Edits to a 66-residue minibinder against a Bacillota recombinase domain

The target was a resolvase/invertase-type recombinase catalytic domain-containing protein from Bacillota.

Target sequence: MRRKKKTIECIEYLSVSAPLDKVDRLEDKQSKYIHEYVKNKEYMIVGTERRHGFSQNDVDRQWHQIVDKIKKKQVDGVIVANMSVITDNLIDAFVKIAQVQAAGGIIVTVDDGRLAMQLRGF

Starting binder: NNAPLTFDEFDEAMTEEVKAADKRLKAEFRRAQGGGPLTPEARKAYKKKYFETFQEINRRLMARLQ

Folding the sequences together gives this model.
Amino acid sequence: MRRKKKTIECIEYLSVSAPLDKVDRLEDKQSKYIHEYVKNKEYMIVGTERRHGFSQNDVDRQWHQIVDKIKKKQVDGVIVANMSVITDNLIDAFVKIAQVQAAGGIIVTVDDGRLAMQLRGF
Amino acid sequence: NNAPLTFDEFDEAMTEEVKAADKRLKAEFRRAQGGGPLTPEARKAYKKKYFETFQEINRRLMARLQ
């Protein structure tokens, strides 16, 4: 994997709370929102992971898999719209942030920027 | 104790400490206002204190990470 000092390679994680017949379209819309944010910034989206309306257990598993990729240096970080789409629990939100940072990664929410920790939606 | 932590041990310790901090801080703020649901002002102060506490826990546990 080629590493460039000026580009932070990130996985985008998409999650919405919506009826199942609308989830995919709304996740696509969320992806456009994230892609607009990273235009002209140091981030590059190199992969996409989606909740697809699945349970919190599935979200937790997908998050752990993203953290493992960061630990293995396959990507530099993760971008989400905000932590409230990932979990409805403030404690869980902070633990998930800590997991990315402990793996040596970068976590960005579009709504709050590169995290300095006023979390919208809590 | 300053023993080194694996990632999994860090994750367990972080989870335990932030849960304990939340429980303690909620009780403190509820007690200070005489019980009941936190007012908007108290909730804002609680969130700030919880965030500061999280940063302290995170810094300390990160320093032990292998």

All structures and binding outcomes here came from computed models of the complex, and none was measured.

1. Phe10→Ile changed a residue in the binder's first helix that lay against target Ala98 and Ala102. When the edit was modeled, the complex was strongly destabilized, and the starting sequence remained the working design. No reliable pose emerged. Alanines offer little surface, and a shorter, branched side chain probably could not cover them as the ring had.

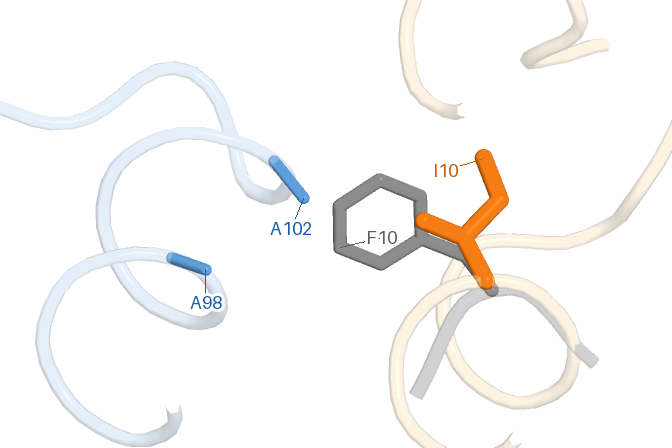
Phe10→Ile laid onto the earlier pose by target Ala98 and Ala102, with the old side chain gray, the new one orange and target residues blue. Only one of the repeated predictions is pictured each time, with dashes for its possible hydrogen bonds; a bond that most other predictions lack is treated as absent in the text.

2. Val18→Trp, Phe54→Ile and Leu65→Trp were made together. Binder Val18 had grazed target Ile91 and Val95, Phe54 had rested on target Phe94 and Ala98, and Leu65 on target Ala102. The predicted outcome was a much less stable complex, and the edits were dropped. The binder could not be placed with confidence. Crowding by either tryptophan or loss of the Phe54 ring could have been responsible.

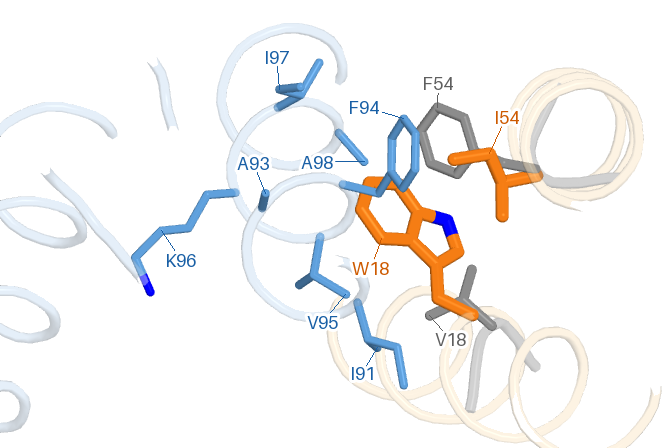
Val18→Trp and Phe54→Ile laid onto the earlier pose, near target Ile91, Phe94, Val95 and Ala98.

3. This variant combined Phe7→Ile, Val18→Phe and Arg43→Tyr. Binder Phe7, in the first helix, had nestled among target Val67, Lys71, Gln99, Ala102 and Ala103. Binder Val18 had brushed target Ile91 and Val95, while Arg43 had no consistent partner. The variant was expected to bind far less tightly than the working design and was set aside. Its pose was uncertain. Losing the well-surrounded Phe7 ring was a plausible cause, though the edits were not separated.

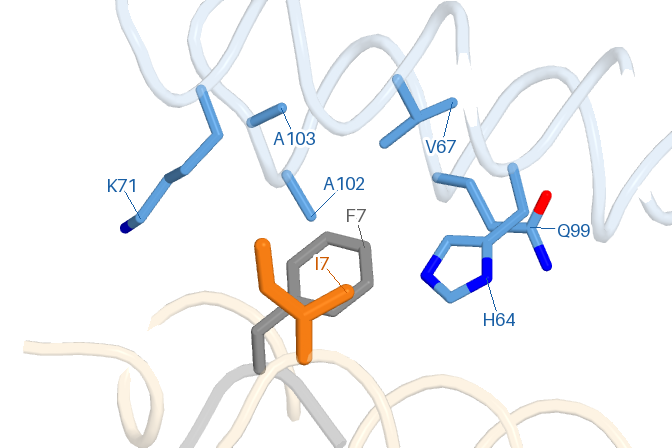
Phe7→Ile with target Val67, Lys71, Gln99, Ala102 and Ala103.

4. Tyr50→Phe removed the hydroxyl from a ring in the binder's second helix that sat on target Leu90 and Phe94. Taken alone, the edit was predicted to give much tighter binding, and the variant became the working design. Phe50 kept those contacts and also reached target Ile91. This patch is nonpolar, so a plain ring probably settled into it without the cost of stripping water from a hydroxyl.

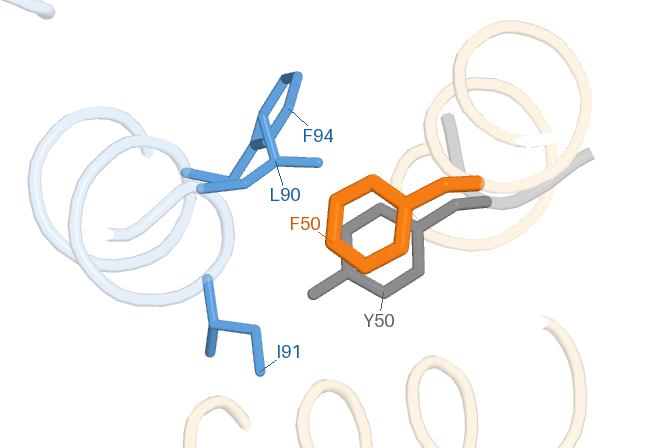
Tyr50→Phe with target Leu90, Ile91 and Phe94.

5. Tyr46→Leu altered the binder one helical turn from Phe50, where the tyrosine leaned on target Leu90. Binding dropped sharply, per the model, and Tyr46 was retained. Leu46 made no lasting contact with the target. Although hydrophobic, leucine probably lacked the reach of the aromatic ring.

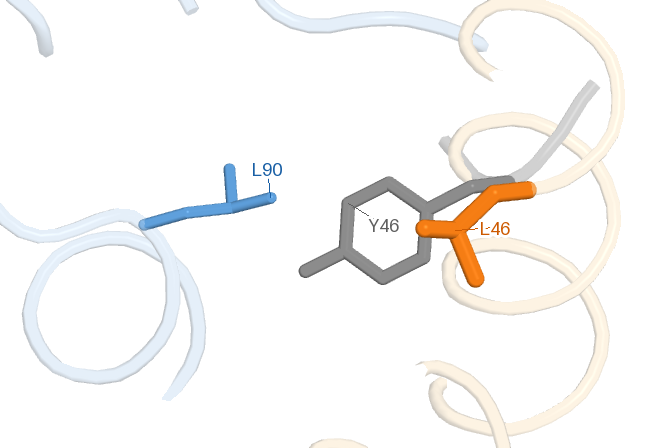
Tyr46→Leu beside target Leu90.

6. Phe10→Asp put an acid in place of the binder ring covering target Ala98 and Ala102. When this was modeled, the complex was greatly destabilized, and the edit was discarded. The prediction gave no dependable arrangement of the chains. Aspartate is short and charged, and the alanine methyl groups likely offered nothing to compensate for burying it.

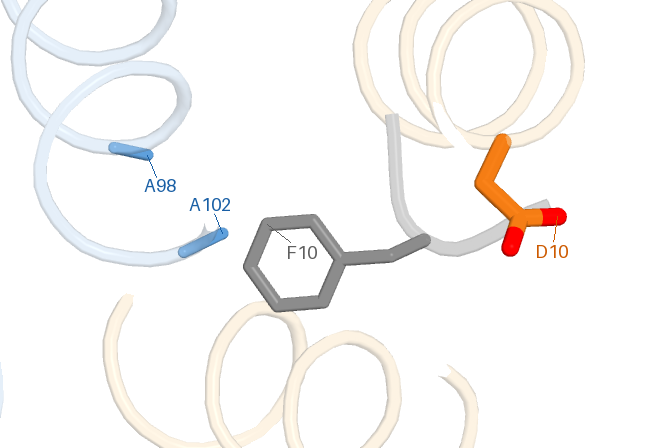
Phe10→Asp with target Ala98 and Ala102.

7. Phe50→Pro replaced the binder ring lying on target Leu90, Ile91 and Phe94. The computed outcome was a less stable complex, so Phe50 stayed. Pro50 only skimmed target Leu90. Binder Phe51 traded target Phe94 for Gln118, binder Phe54 lost target Ala98, and binder Asn58 came against target Phe94. Besides removing the ring, proline may have distorted the second helix, which would fit these shifts along its length.

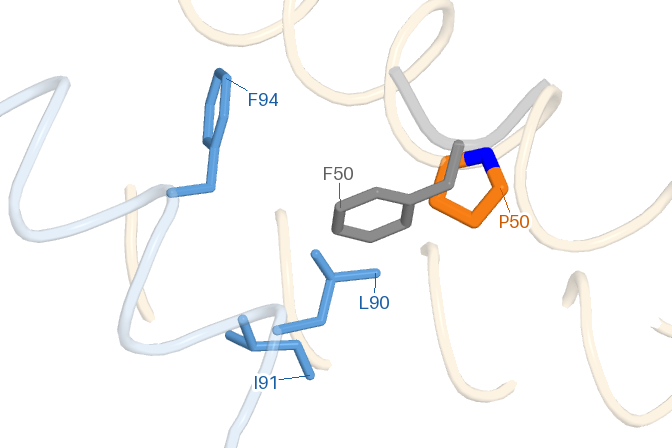
Phe50→Pro with target Leu90, Ile91 and Phe94.

8. Phe7→Leu, Arg43→Leu and Phe51→Trp came as a set. Binder Phe7 had occupied the site lined by target Val67, Lys71, Gln99, Ala102 and Ala103. Binder Phe51 had touched target Phe94 and Met117, and Arg43 had no regular contact. The variant was expected to bind much more weakly than the working design and was not kept. With no trustworthy pose, the cause stayed open: a smaller residue at position 7 and a larger one at 51 were both candidates.

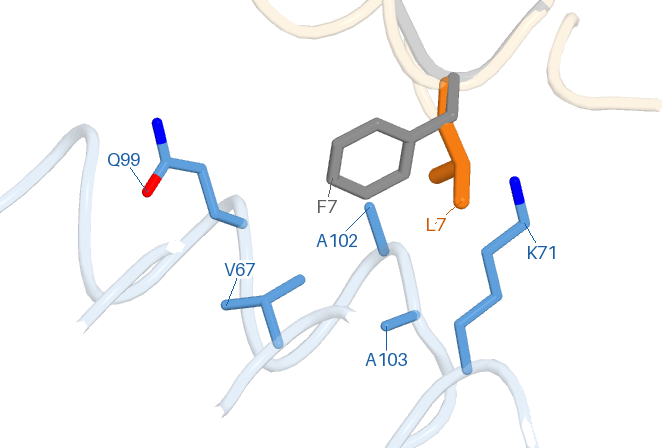
Phe7→Leu with target Val67, Lys71, Gln99, Ala102 and Ala103.

9. Phe7→Arg brought a positive charge to where the binder ring met target Val67, Lys71, Gln99, Ala102 and Ala103. On its own, the edit was predicted to weaken binding greatly, and the working design stood. Arg7 formed a salt bridge with target Asp68 but kept none of the ring's packing. An ion pair, probably exposed to water, appeared to be a poor exchange for that buried surface.

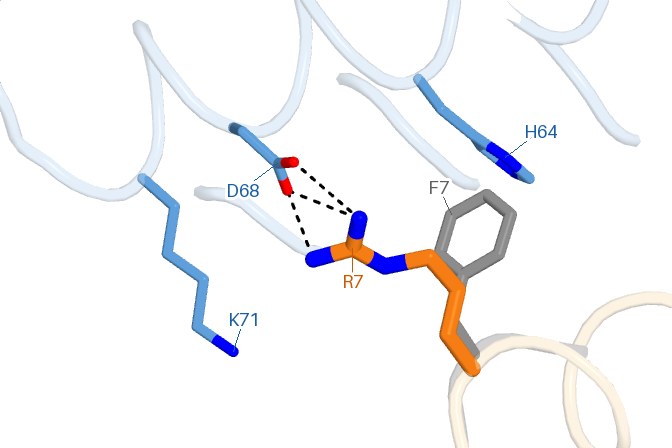
Phe7→Arg, with the old binder laid onto the new pose, near target His64, Asp68 and Lys71.

10. Phe7→Asn, Gln55→Tyr and Asn58→Ser were tried together. Binder Phe7 had filled its site around target Val67 and Ala102, Gln55 had lightly touched target Met117, and Asn58 had hydrogen-bonded to target Gln101. Modeled binding fell steeply, and none of the edits was carried forward. No convincing pose was found. Loss of the ring or of the hydrogen bond could have contributed, but no single edit could be blamed.

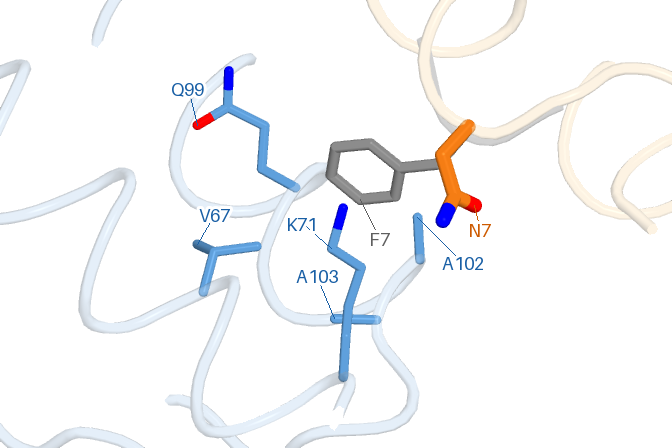
Phe7→Asn laid onto the earlier pose, with target Val67, Lys71, Gln99, Ala102 and Ala103.

11. This variant combined Met14→Ile, Glu41→Ala and Met62→Leu. Binder Met14 had rested on target Ala98 and Met62 on target Gln101 and Ala102, while Glu41 had no consistent partner. When the edits were modeled, the complex was stabilized, and all three entered the working design. Ile14 grazed target Val95 and Ala98, Ala41 still had no partner, and Leu62 kept the methionine's contacts. Binder Phe51 gained target Gln118. These modest changes did not clearly explain the gain; less flexible side chains or alanine's preference for helices may have helped.

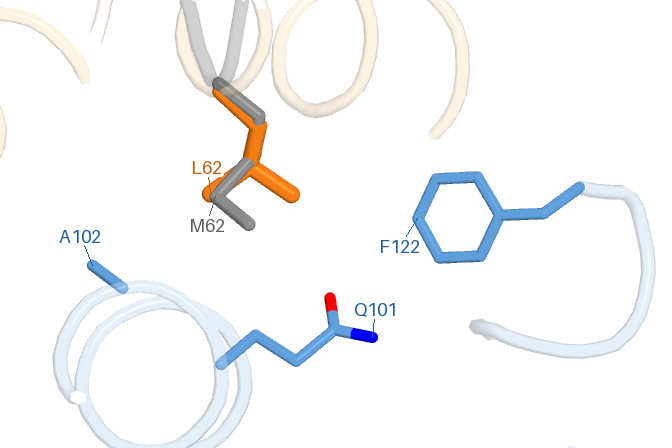
Met62→Leu with target Gln101, Ala102 and Phe122.

12. Phe10→Val shortened the binder side chain that lay across target Ala98 and Ala102. The predicted outcome was a heavily destabilized complex, and the edit was rejected. Val10 had no persistent contact with the target, and binder Phe50 lost target Ile91. Valine was probably too short to span the gap, and the distant loss hinted that the binder had shifted.

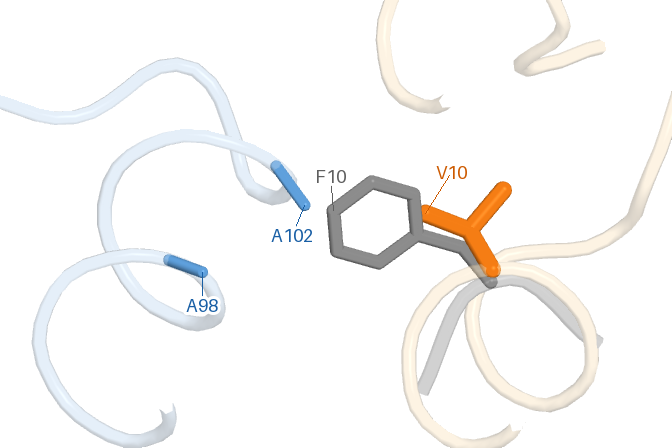
Phe10→Val with target Ala98 and Ala102.

13. Phe10→Ile was repeated on the updated working design, where the ring still covered target Ala98 and Ala102. The variant was expected to bind far less tightly, so Phe10 remained. This time a pose was obtained, with Ile10 just reaching target Ala102. Together with the valine result, this suggested that position 10 needed size and shape as well as hydrophobicity.

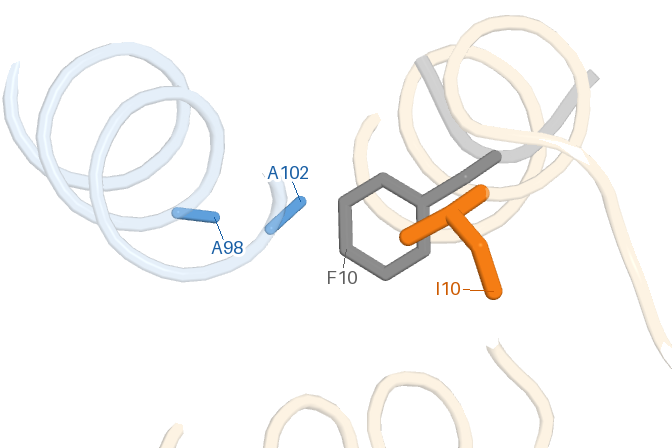
Phe10→Ile beside target Ala98 and Ala102.

14. Ile14→Met and Phe50→Tyr restored two starting residues, alongside Val18→Tyr. Binder Ile14 had brushed target Val95 and Ala98, Val18 had sat against target Ile91, and Phe50 against target Leu90, Ile91 and Phe94. Taken as a whole, the variant was predicted to bind much less tightly than the working design and was dropped. Its placement on the target was unresolved. Every variant with an aromatic residue at position 18 had fared badly, which suggested crowding, but each had carried other edits too.

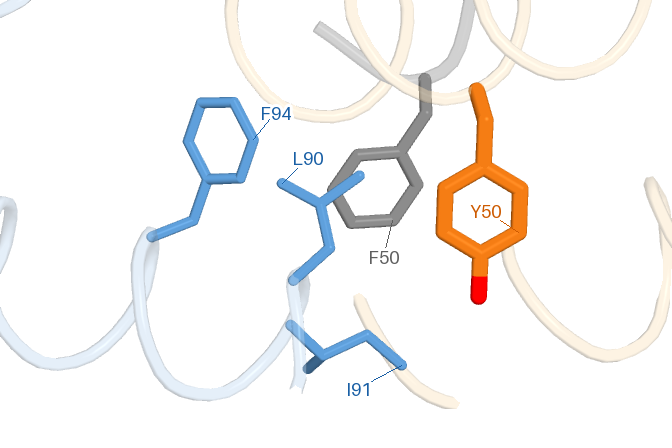
Phe50→Tyr with target Leu90, Ile91 and Phe94.

15. Phe50→Tyr was then tried by itself, adding a hydroxyl to the binder ring on target Leu90, Ile91 and Phe94. Binding dropped, per the model, and Phe50 was kept. Tyr50 held target Leu90 and Phe94 but lost Ile91, and binder Phe51 lost target Gln118. This reversed the change in variant 4 and supported the idea that the patch disfavored a polar group. The loss was smaller than in variant 14, so the other edits there had probably added to it.

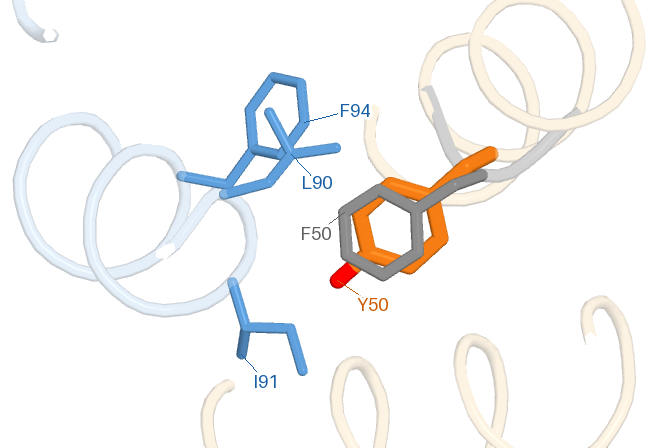
Phe50→Tyr beside target Leu90, Ile91 and Phe94.

16. Lys47→Glu reversed a charge in the binder's second helix. The lysine had hydrogen-bonded to the backbone of target Phe122 in the starting complex but had no stable contact in the working design. When the edit was modeled, the complex was destabilized, and Lys47 stayed. Glu47 also lacked a partner, and binder Phe51 lost target Gln118. Direct contacts did not account for the result, though glutamate could not have donated an intermittent hydrogen bond as lysine might.

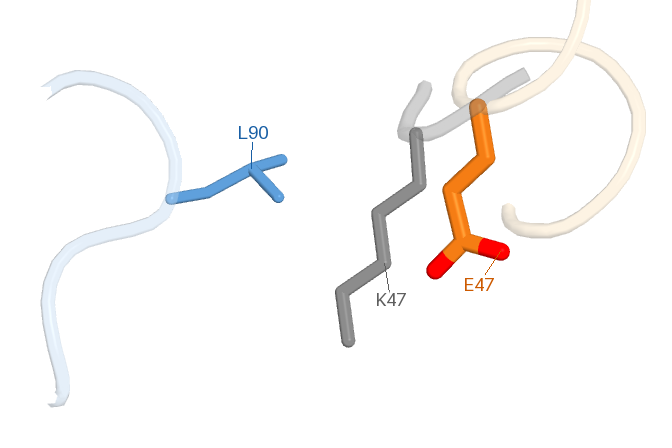
Lys47→Glu with target Leu90.

17. Val18→Leu lengthened a side chain in the binder's first helix that rested on target Ile91. The computed outcome was a more stable complex, and the variant became the working design. Leu18 lay against target Phe94 instead, while binder Phe51 lost target Gln118 and binder Leu62 lost target Gln101. The extra reach probably let leucine join the binder rings around target Phe94, and leucine also tends to suit a helix better than valine.

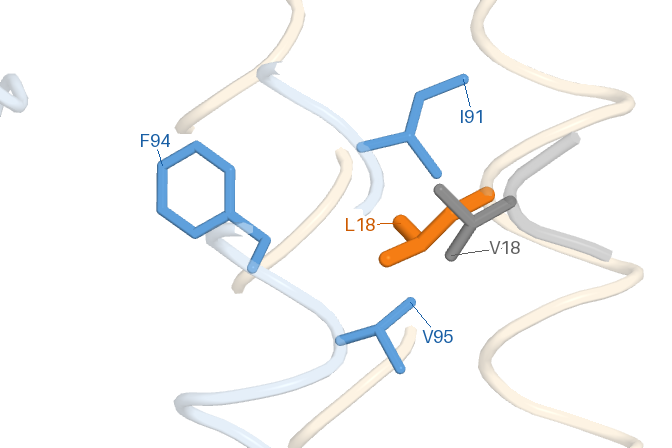
Val18→Leu with target Ile91, Phe94 and Val95.

18. Phe10→Asp was revisited with binder Leu18 in place, again replacing the ring on target Ala98 and Ala102. The variant was expected to bind far more weakly than the working design and was discarded. As before, no credible pose resulted. The gains elsewhere apparently could not offset a short, charged residue facing this nonpolar surface.

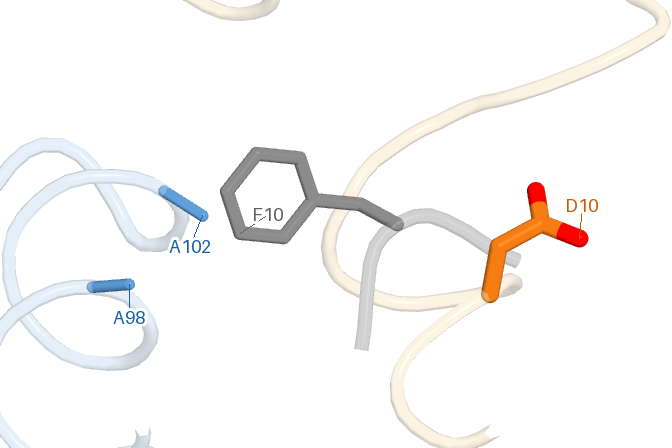
Phe10→Asp laid onto the earlier pose, with target Ala98 and Ala102.

19. Phe7→Tyr added a hydroxyl to the binder ring among target Val67, Lys71, Gln99, Ala102 and Ala103. Taken alone, the edit left predicted binding about the same, and the working design kept Phe7. Tyr7 touched only target Lys71 and Ala102. Binder Asp11 lost its hydrogen bond to target Gln99, and binder Phe50 lost target Ile91. The thinner contacts did not explain the level outcome, but tyrosine was the only replacement here to retain an aromatic ring, which may have been what mattered.

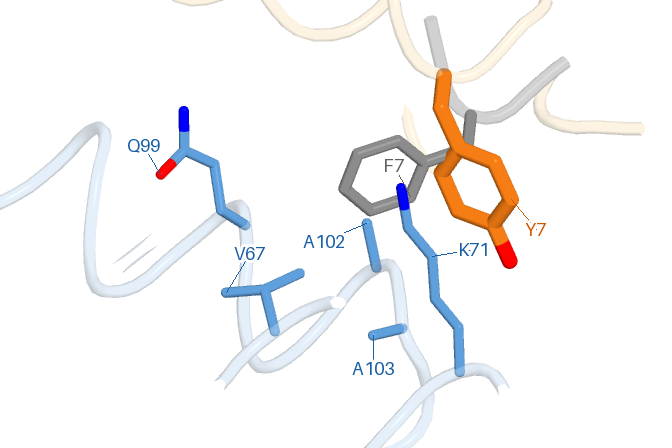
Phe7→Tyr with target Val67, Lys71, Gln99, Ala102 and Ala103.

The best design overall was variant 17, carrying Met14→Ile, Val18→Leu, Glu41→Ala, Tyr50→Phe and Met62→Leu. Its interface was modeled with confidence, and it was predicted to bind far better than the start.

Final binder: NNAPLTFDEFDEAITEELKAADKRLKAEFRRAQGGGPLTPAARKAYKKKFFETFQEINRRLLARLQ

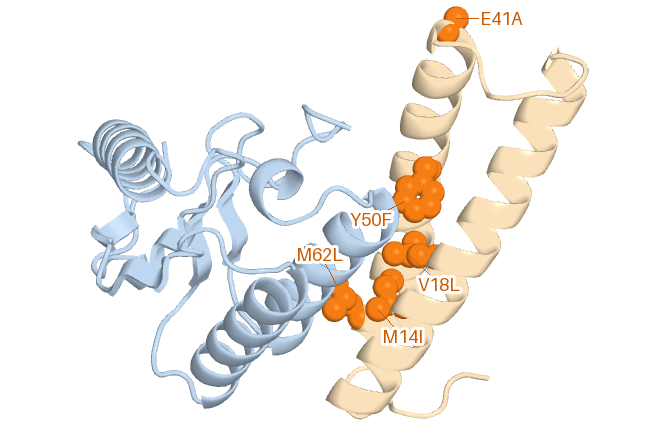
The whole final complex, with the target pale blue, the binder pale orange and side chains that differ from the start as orange spheres.

The predictions favored a binder that covered the target's largely nonpolar helical face, from Leu90 to Ala103, with aromatic and aliphatic side chains. At one end, binder position 7 did best with phenylalanine or tyrosine, and position 10 with phenylalanine over target Ala98 and Ala102. At the other, the models preferred binder Tyr46 on target Leu90, Phe50 on target Leu90, Ile91 and Phe94, and Leu18 on target Phe94. Binder Phe51 and Phe54 completed that cluster, and binder Leu62 and Leu65 rested on target Ala102, although none of these four was edited alone. Binder Ile14, Ala41 and Leu62 were favored only as a group.

Around this core, the final model had hydrogen bonds from binder Asp11 to target Gln99, Asn58 to target Gln101, and Lys47 to the backbone of target Phe122, with binder Lys19 and Asp22 lying against target Ile91. Of these, only Lys47 was tested separately, and it was preferred to glutamate.

The predictions argued against smaller or charged residues at binder position 10, arginine at 7 even with its salt bridge, leucine at 46, and tyrosine or proline at 50. With less certainty, because they came only alongside other edits, they also disfavored aromatic residues at 18 and smaller, nonaromatic ones at 7.